# Fitting a helical minibinder to Mmc1_1670

How does a small protein grip a surface where nonpolar patches lie among charged side chains? It has to cover the patches while leaving each nearby charge with water or a polar partner. That is the problem at this site on the nucleotide-binding protein Mmc1_1670 from *Magnetococcus marinus*, where a helix bearing glutamates lies beside strands and loops.

Target sequence: MPSFDIVSEVDLQEVDNAVNQTVKEITTRYDFKGSKSTLTREDAVITILADDAYKLEQVTEVLKGKMVRRSVDPHFLDFGTVEPASGAMVRQNVTVKQGIESEFAKKIVKTIKNAKLKVQAAIQGDQVRVTGKKRDDLQEAIALLKSQSFEQPLQFNNFRD

Starting minibinder, 63 residues: SEQDARDARELRFLQEQREAYVARKRAEGASEEEVEEGRAGFERFIARVRARMERRREERRRQ

Modelled complex:
């Protein structure tokens, strides 16, 4: 029976490379002279520490630019609360969304079900499997999902007959 | 709700940050054009934060 998987996979090495390029740029850029702003990454969490919220936003734009240049979709980033930090600075944790969490998976399944397509969708760990009788039915499901404005990028792989 | 209270605190913090930035630029002698450009940038940033909060609020309502 034809099937494919819906996944949301990000290359964390490329994210790390983008973070490192961001740090390099802000340490050399003239408008950051004297700035104590920096980024660190531990696992899937990027911590941005900035002199103020204006600098925080500038660092964020640089990071997104480096990610785009490396073909990493910035929509993998989940921006947390902007909080005060010591020394009158500001901090923001940014989580890199890897895989499809349960609530997001349920939203995907519901979207497919509500469209009444001739496919079945099942949650399998951090991904969703779509099965149907015909490849054309699978392509309709893919077109539907691509037309949605989900907050996390999706990829479609593991096509089987 | 506690999440609404946290959201309100974050917005107040960012608004305070905007006003502090504007005051600093004026104290440094920046032109009104430079000050307004910075303020506009802050407003776009705050607008994105509000949009994120609204999306999350809508998702919680539907659960």
């Amino acid at each position: 029976m034809p099937s494919f998987d819906i996944v949301s996979e990000v290359d964390l090495q490329e994210v790390d490379n983008a973070v490192n390029q961001t740090v390099k740029e802000i340490t050399t850029r003239y408008d950051f002279k004297g700035s104590k702003s920096t980024l660190t990454r531990e696992d899937a969490v990027i911590t941005i520490l900035a002199d103020d919220a204006y600098k925080l936003e500038q660092v964020t734009e640089v990071l997104k630019g480096k990610m785009v240049r490396r073909s990493v979709d910035p929509h993998f980033l989940d921006f947390g609360t902007v909080e005060p930090a010591s020394g009158a600075m500001v901090r923001q944790n940014v989580t890199v969304k890897q895989g499809i969490e349960s609530e997001f998976a349920k939203k995907i399944v519901k979207t497919i079900k509500n469209a009444k397509l001739k496919v079945q969708a099942a949650i399998q760990g951090d991904q969703v499997r779509v099965t149907g009788k015909k490849r054309d039915d699978l392509q309709e499901a893919i077109a539907l999902l691509k037309s949605q404005s989900f907050e996390q990028p999706l990829q479609f792989n593991n096509f089987r007959d | 709700s506690e999440q609404d209270a946290r959201d309100a605190r974050e917005l107040r913090f960012l608004q305070e940050q905007r006003e502090a930035y504007v005051a600093r630029k004026r104290a440094e002698g920046a032109s009104e054009e430079e000050v307004e450009e910075g303020r506009a940038g802050f407003e776009r940033f705050i607008a994105r934060v509000r949009a994120r909060m609204e999306r999350r609020r809508e998702e919680r309502r539907r659960q």

All structures and binding effects here are computed predictions, not measurements. Each design mutates the incumbent, the best design so far, and is compared with it.

## The target's strands and adjoining helix

Should we expect E10F/R52L to boost binding? No, a steep decline is predicted. In the starting binder, E10 on helix 1 rests against target T81 and hydrogen-bonds to the backbone of target V82, while R52 on helix 2 lies against target F79. The mutant cannot be placed reliably, and this pairing does not show which mutation is responsible.

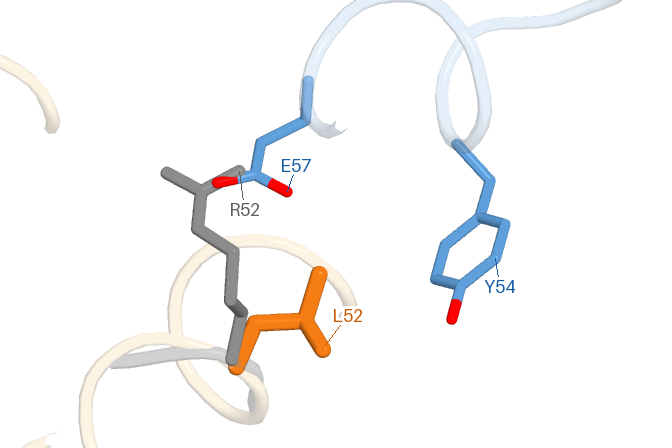
R52L near target Y54 and E57, with the old binder laid onto the new pose, the old side chain gray, the new one orange and target residues blue. Only one of the repeated predictions is pictured each time, with dashes for its possible hydrogen bonds; the text follows the consensus of the predictions, so the two can differ.

What does Q17L/R48F do to binding? It greatly weakens predicted binding. Binder Q17 originally hydrogen-bonds to the backbone of target A53, and binder R48 forms a salt bridge with target E57. Neither nonpolar replacement can make such a bond, which may be why no dependable pose emerges, though their effects cannot be separated.

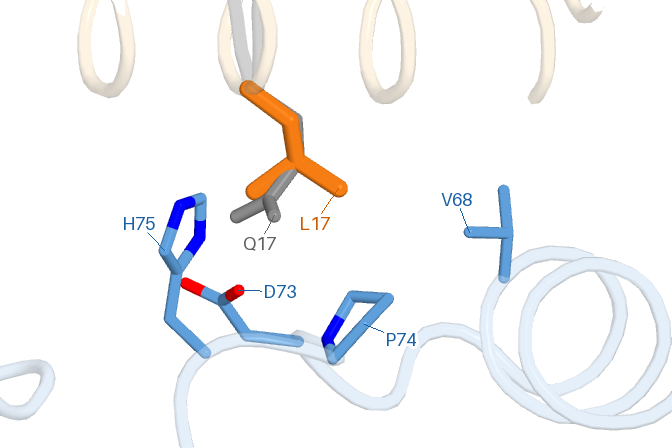
Q17L, with the old binder overlaid on the new pose and target V68, D73, P74 and H75 drawn.

Does the F13E variant gain or lose affinity? It loses a great deal of predicted affinity. Binder F13 covers target V82, E83, P84 and V90, whereas glutamate finds no lasting contact. The pose shifts, and binder E10 and L14 lose their hold on the target loop. A carboxylate probably suits this largely nonpolar patch poorly, especially beside target E83.

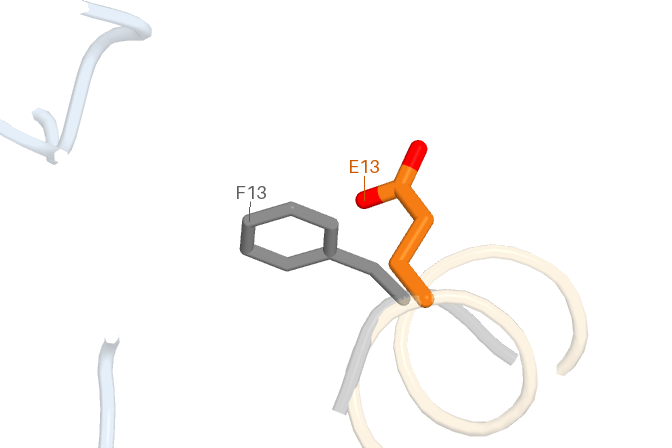
F13E, with the old binder overlaid on the new pose and no target residue near enough to draw.

## Around target Y54 and E57

Gain, loss or no change from Y21H? Essentially no change is predicted. Histidine lies against target Y54 as tyrosine does, suggesting that either ring serves. Binder R62 also comes near the like charge of target K107. The starting design remains the incumbent.

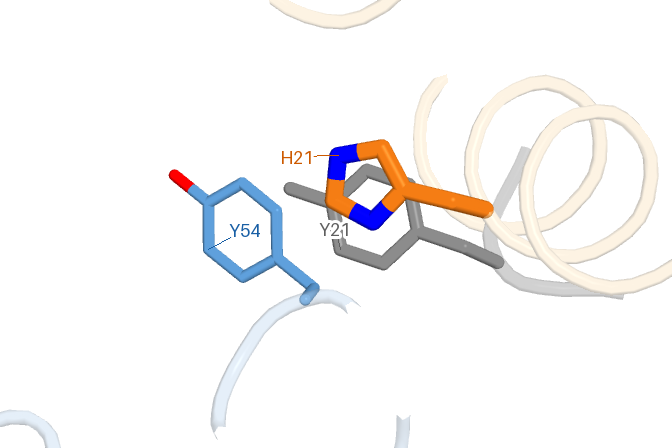
Y21H beside target Y54.

Would Y21H/G41R help or hurt the interaction? It is predicted to help. Binder G41 has no stable contact, but arginine reaches target Y54 and E57 and forms a salt bridge with the latter. Since Y21H alone is neutral, this added reach probably explains the gain. Both mutations pass into the new incumbent.

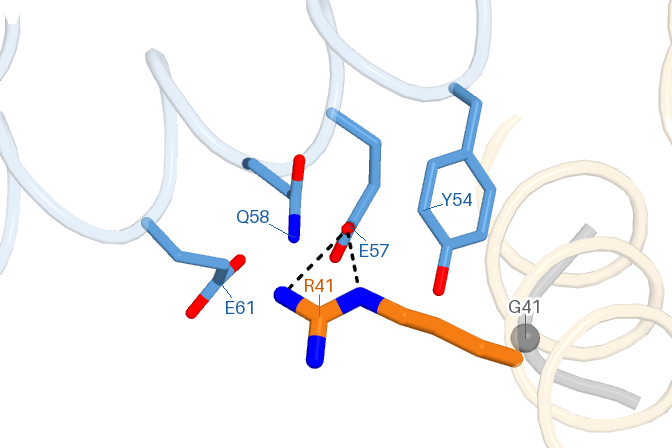
G41R with target Y54, E57, Q58 and E61.

Is F42Y likely to boost binding? No, expect about the same. Tyrosine keeps the phenylalanine's contacts with target A53 and Y54 and adds a hydrogen bond to the Y54 backbone. Meanwhile, binder R41 switches its salt bridge from target E57 to E61, and binder R48 loses its own with E61. These changes may cancel, and the mutation is not kept.

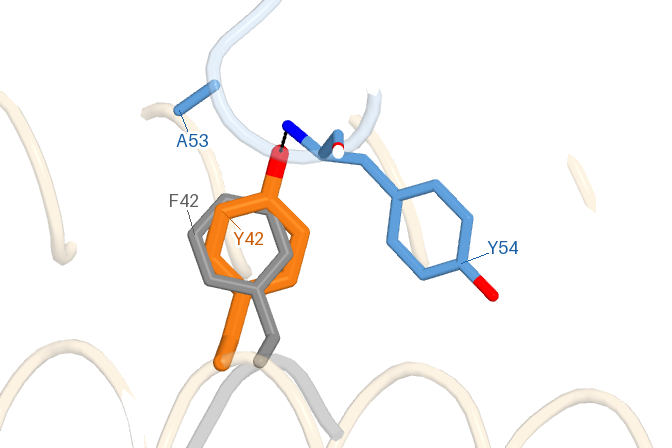
F42Y beside target A53 and Y54.

What does F42I do to binding? It slightly strengthens it in the model. Isoleucine gives up target A53 but still touches Y54. Binder F45 gains contact with target L56 and V82, and binder E37 hydrogen-bonds to target Y54. A smaller side chain may let its neighbours settle closer. F42I joins the incumbent.

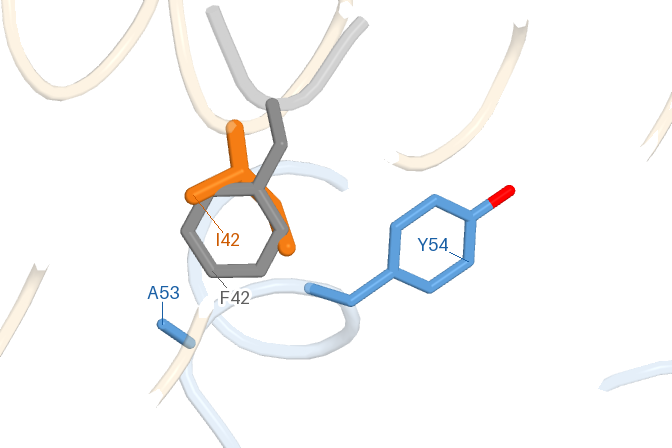
F42I beside target A53 and Y54.

Does R41Y gain or lose affinity relative to the incumbent? It gains predicted affinity. Tyrosine gives up the salt bridge but extends the contact from target Y54 and E57 to Q58 and E61, hydrogen-bonding to the Q58 backbone and to E61. A broad ring with a polar tip appears to suit this helix face, even though the links from binder E37 to target Y54 and binder R48 to target E61 disappear. R41Y is carried forward.

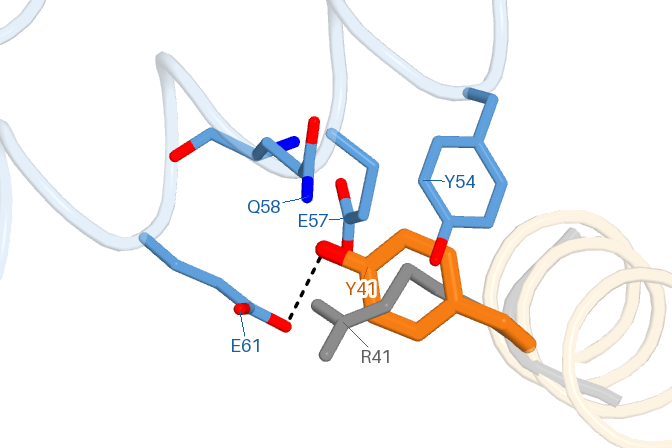
R41Y with target Y54, E57, Q58 and E61.

Gain, loss or no change from F45N? A large loss is predicted. Binder F45 sits against target A53, L56 and E57, while asparagine only grazes target L56, E57, V82 and Q92. Binder Y41 and R52 also lose hydrogen bonds, and new contacts by binder I42 and R44 do not compensate. The small amide probably cannot replace the ring's nonpolar bulk.

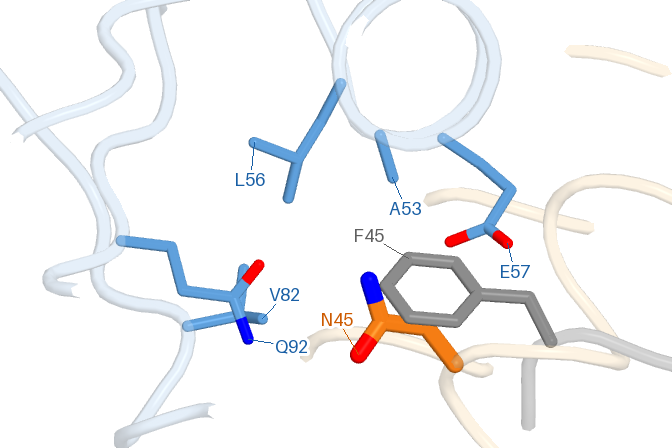
F45N among target A53, L56, E57, V82 and Q92.

Would Y41A help or hurt? It is expected to hurt badly. The tyrosine's packing and hydrogen bonds along the target helix vanish, and the binder takes a different pose, with alanine just brushing target S71. Lost coverage is a plausible cause, though an incomplete one, since the starting binder occupies the site with glycine here.

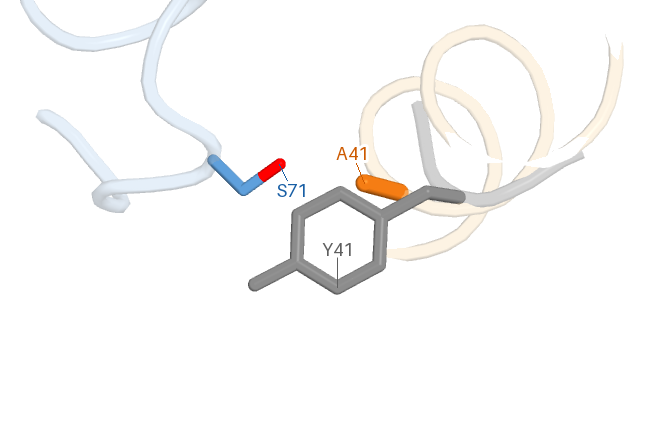
Y41A near target S71, with the old binder overlaid on the new pose.

## The target's V82 loop and the charged rim

Should we expect E10F/G38L to improve binding? No, expect a sharp decline. In the incumbent, E10 holds target T81 and V82, and G38 lightly touches target Y54. The mutant has no trustworthy pose. Phenylalanine cannot keep the glutamate's hydrogen bond and leucine may crowd target Y54, but neither effect is isolated.

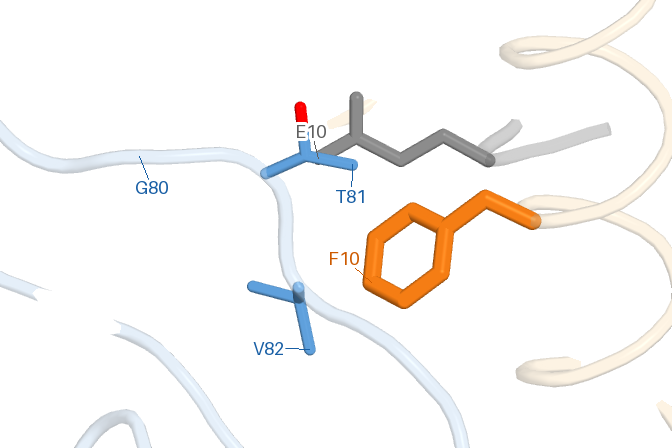
E10F beside target G80, T81 and V82.

What does R56W do to binding? Nothing notable, as predicted binding holds steady. Binder R56 gives up its salt bridge with target D78, and tryptophan only skims target F79, G80 and T81. Binder F13 loses contact with target V82, and binder R52 loses its hydrogen bond to the target F79 backbone. The contacts do not explain why this costs so little. The incumbent keeps R56.

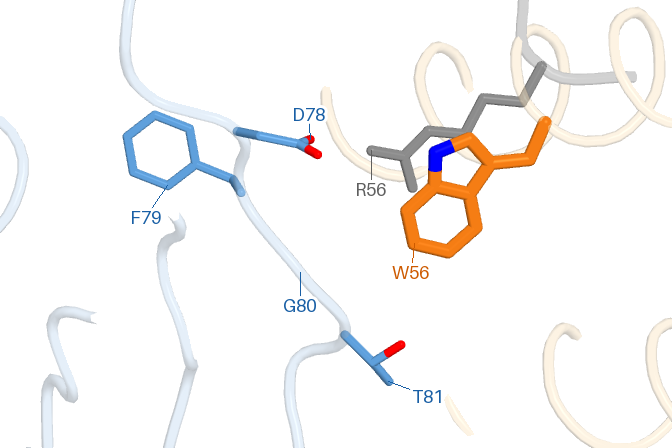
R56W with target D78, F79, G80 and T81.

Does the E59R variant gain or lose affinity? It loses computed affinity. Binder E59 pairs with target K107 while lying near the like charge of target E151. Arginine pairs with E151 instead, but binder R52 loses its hydrogen bonds to the target backbone at F79 and G80, and binder R56 parts from target D78. The new pairing seems not to repay those losses.

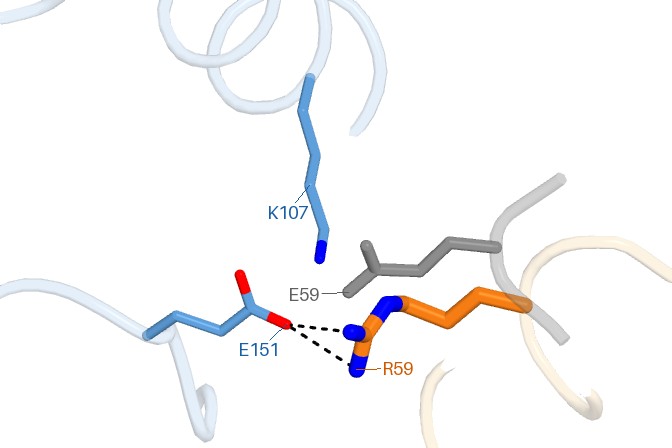
E59R with target K107 and E151.

Gain, loss or no change from L14I? No real change is expected. Both isomers rest against target V82, so either aliphatic shape appears adequate. Added contacts from binder R55 to target E151 and binder E59 to target K107 bring no clear benefit, and L14 stays.

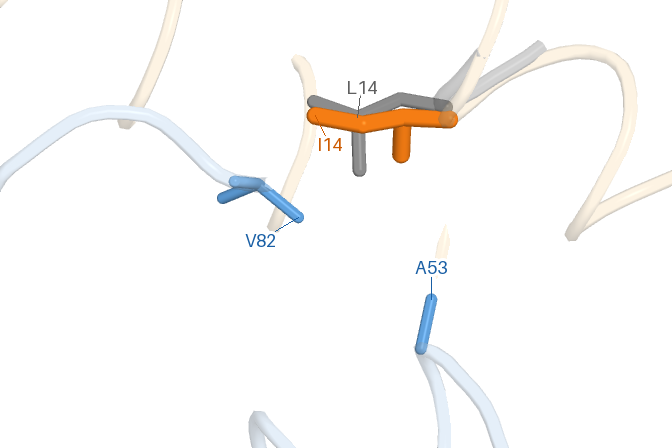
L14I near target A53 and V82.

Would E10Y help or hurt the interaction? It is predicted to hurt severely. The glutamate's contact with target T81 and hydrogen bond to the V82 backbone give way to an uncertain pose. This single mutation suggests that the loop favors a carboxylate over a bulky ring, consistent with both designs containing E10F.

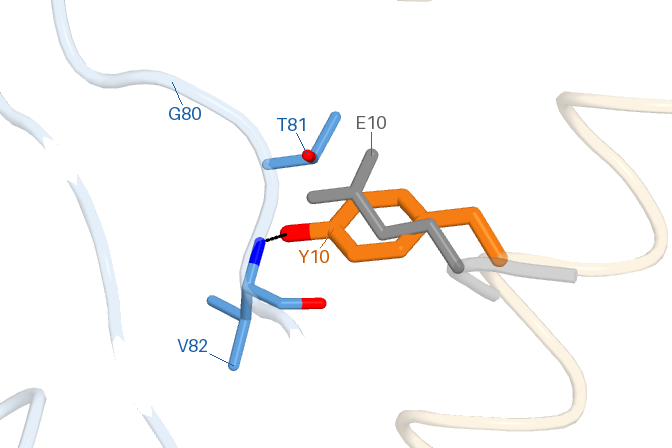
E10Y beside target G80, T81 and V82.

Should we expect R56N to boost binding? No, a large drop is predicted. Asparagine cannot form the arginine's salt bridge with target D78, and the binder has no reliable placement. Yet tryptophan loses that bridge harmlessly, so side-chain length or bulk may matter more here than charge.

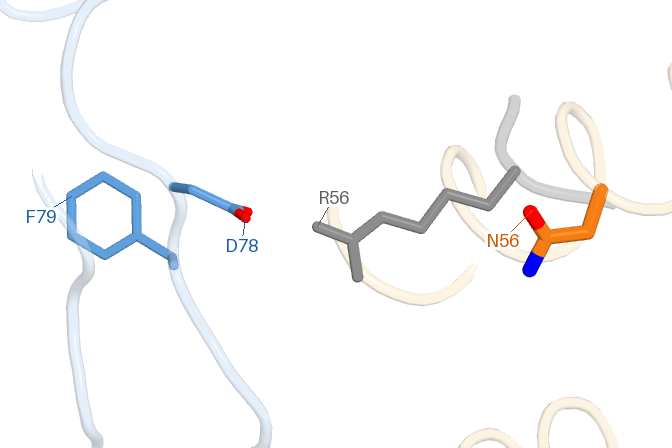
R56N beside target D78 and F79.

## The whole interface

The best design overall is the incumbent established by R41Y. It differs from the start by Y21H/G41Y/F42I, is predicted to bind far better, and has a confidently modelled interface.

Final sequence: SEQDARDARELRFLQEQREAHVARKRAEGASEEEVEEGRAYIERFIARVRARMERRREERRRQ

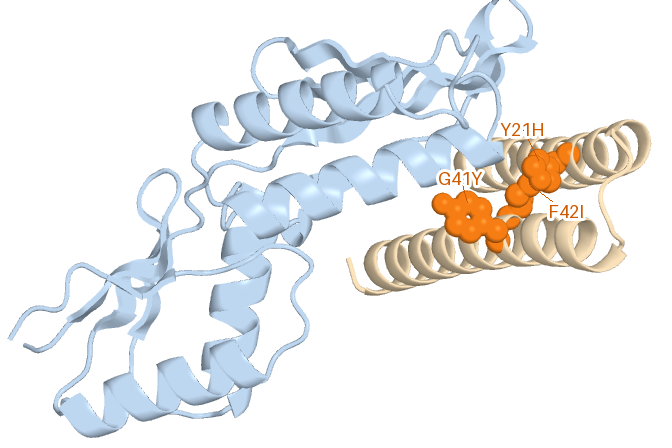
The final complex, with the target pale blue, the binder pale orange and side chains that differ from the start as orange spheres.

Along the target helix, the predictions favor broad packing with well-placed polar groups. Binder Y41 spans target Y54 to E61 and adds hydrogen bonds, while binder F45 supplies a nonpolar ring against target A53, L56 and E57. Isoleucine has a slight edge at binder position 42, and tyrosine or histidine serves at 21. Binder Q17 and R48 are best left polar, although they are tested only together.

Across the strands and loops, the predictions favor a binder with a hydrogen-bonding glutamate at 10, phenylalanine at 13, and leucine or isoleucine at 14. At the rim, they favor a large side chain at binder position 56 and glutamate over arginine at 59. The binder changes they warn against most are an aromatic ring at 10, a negative charge at 13, and small side chains at 41, 45 or 56.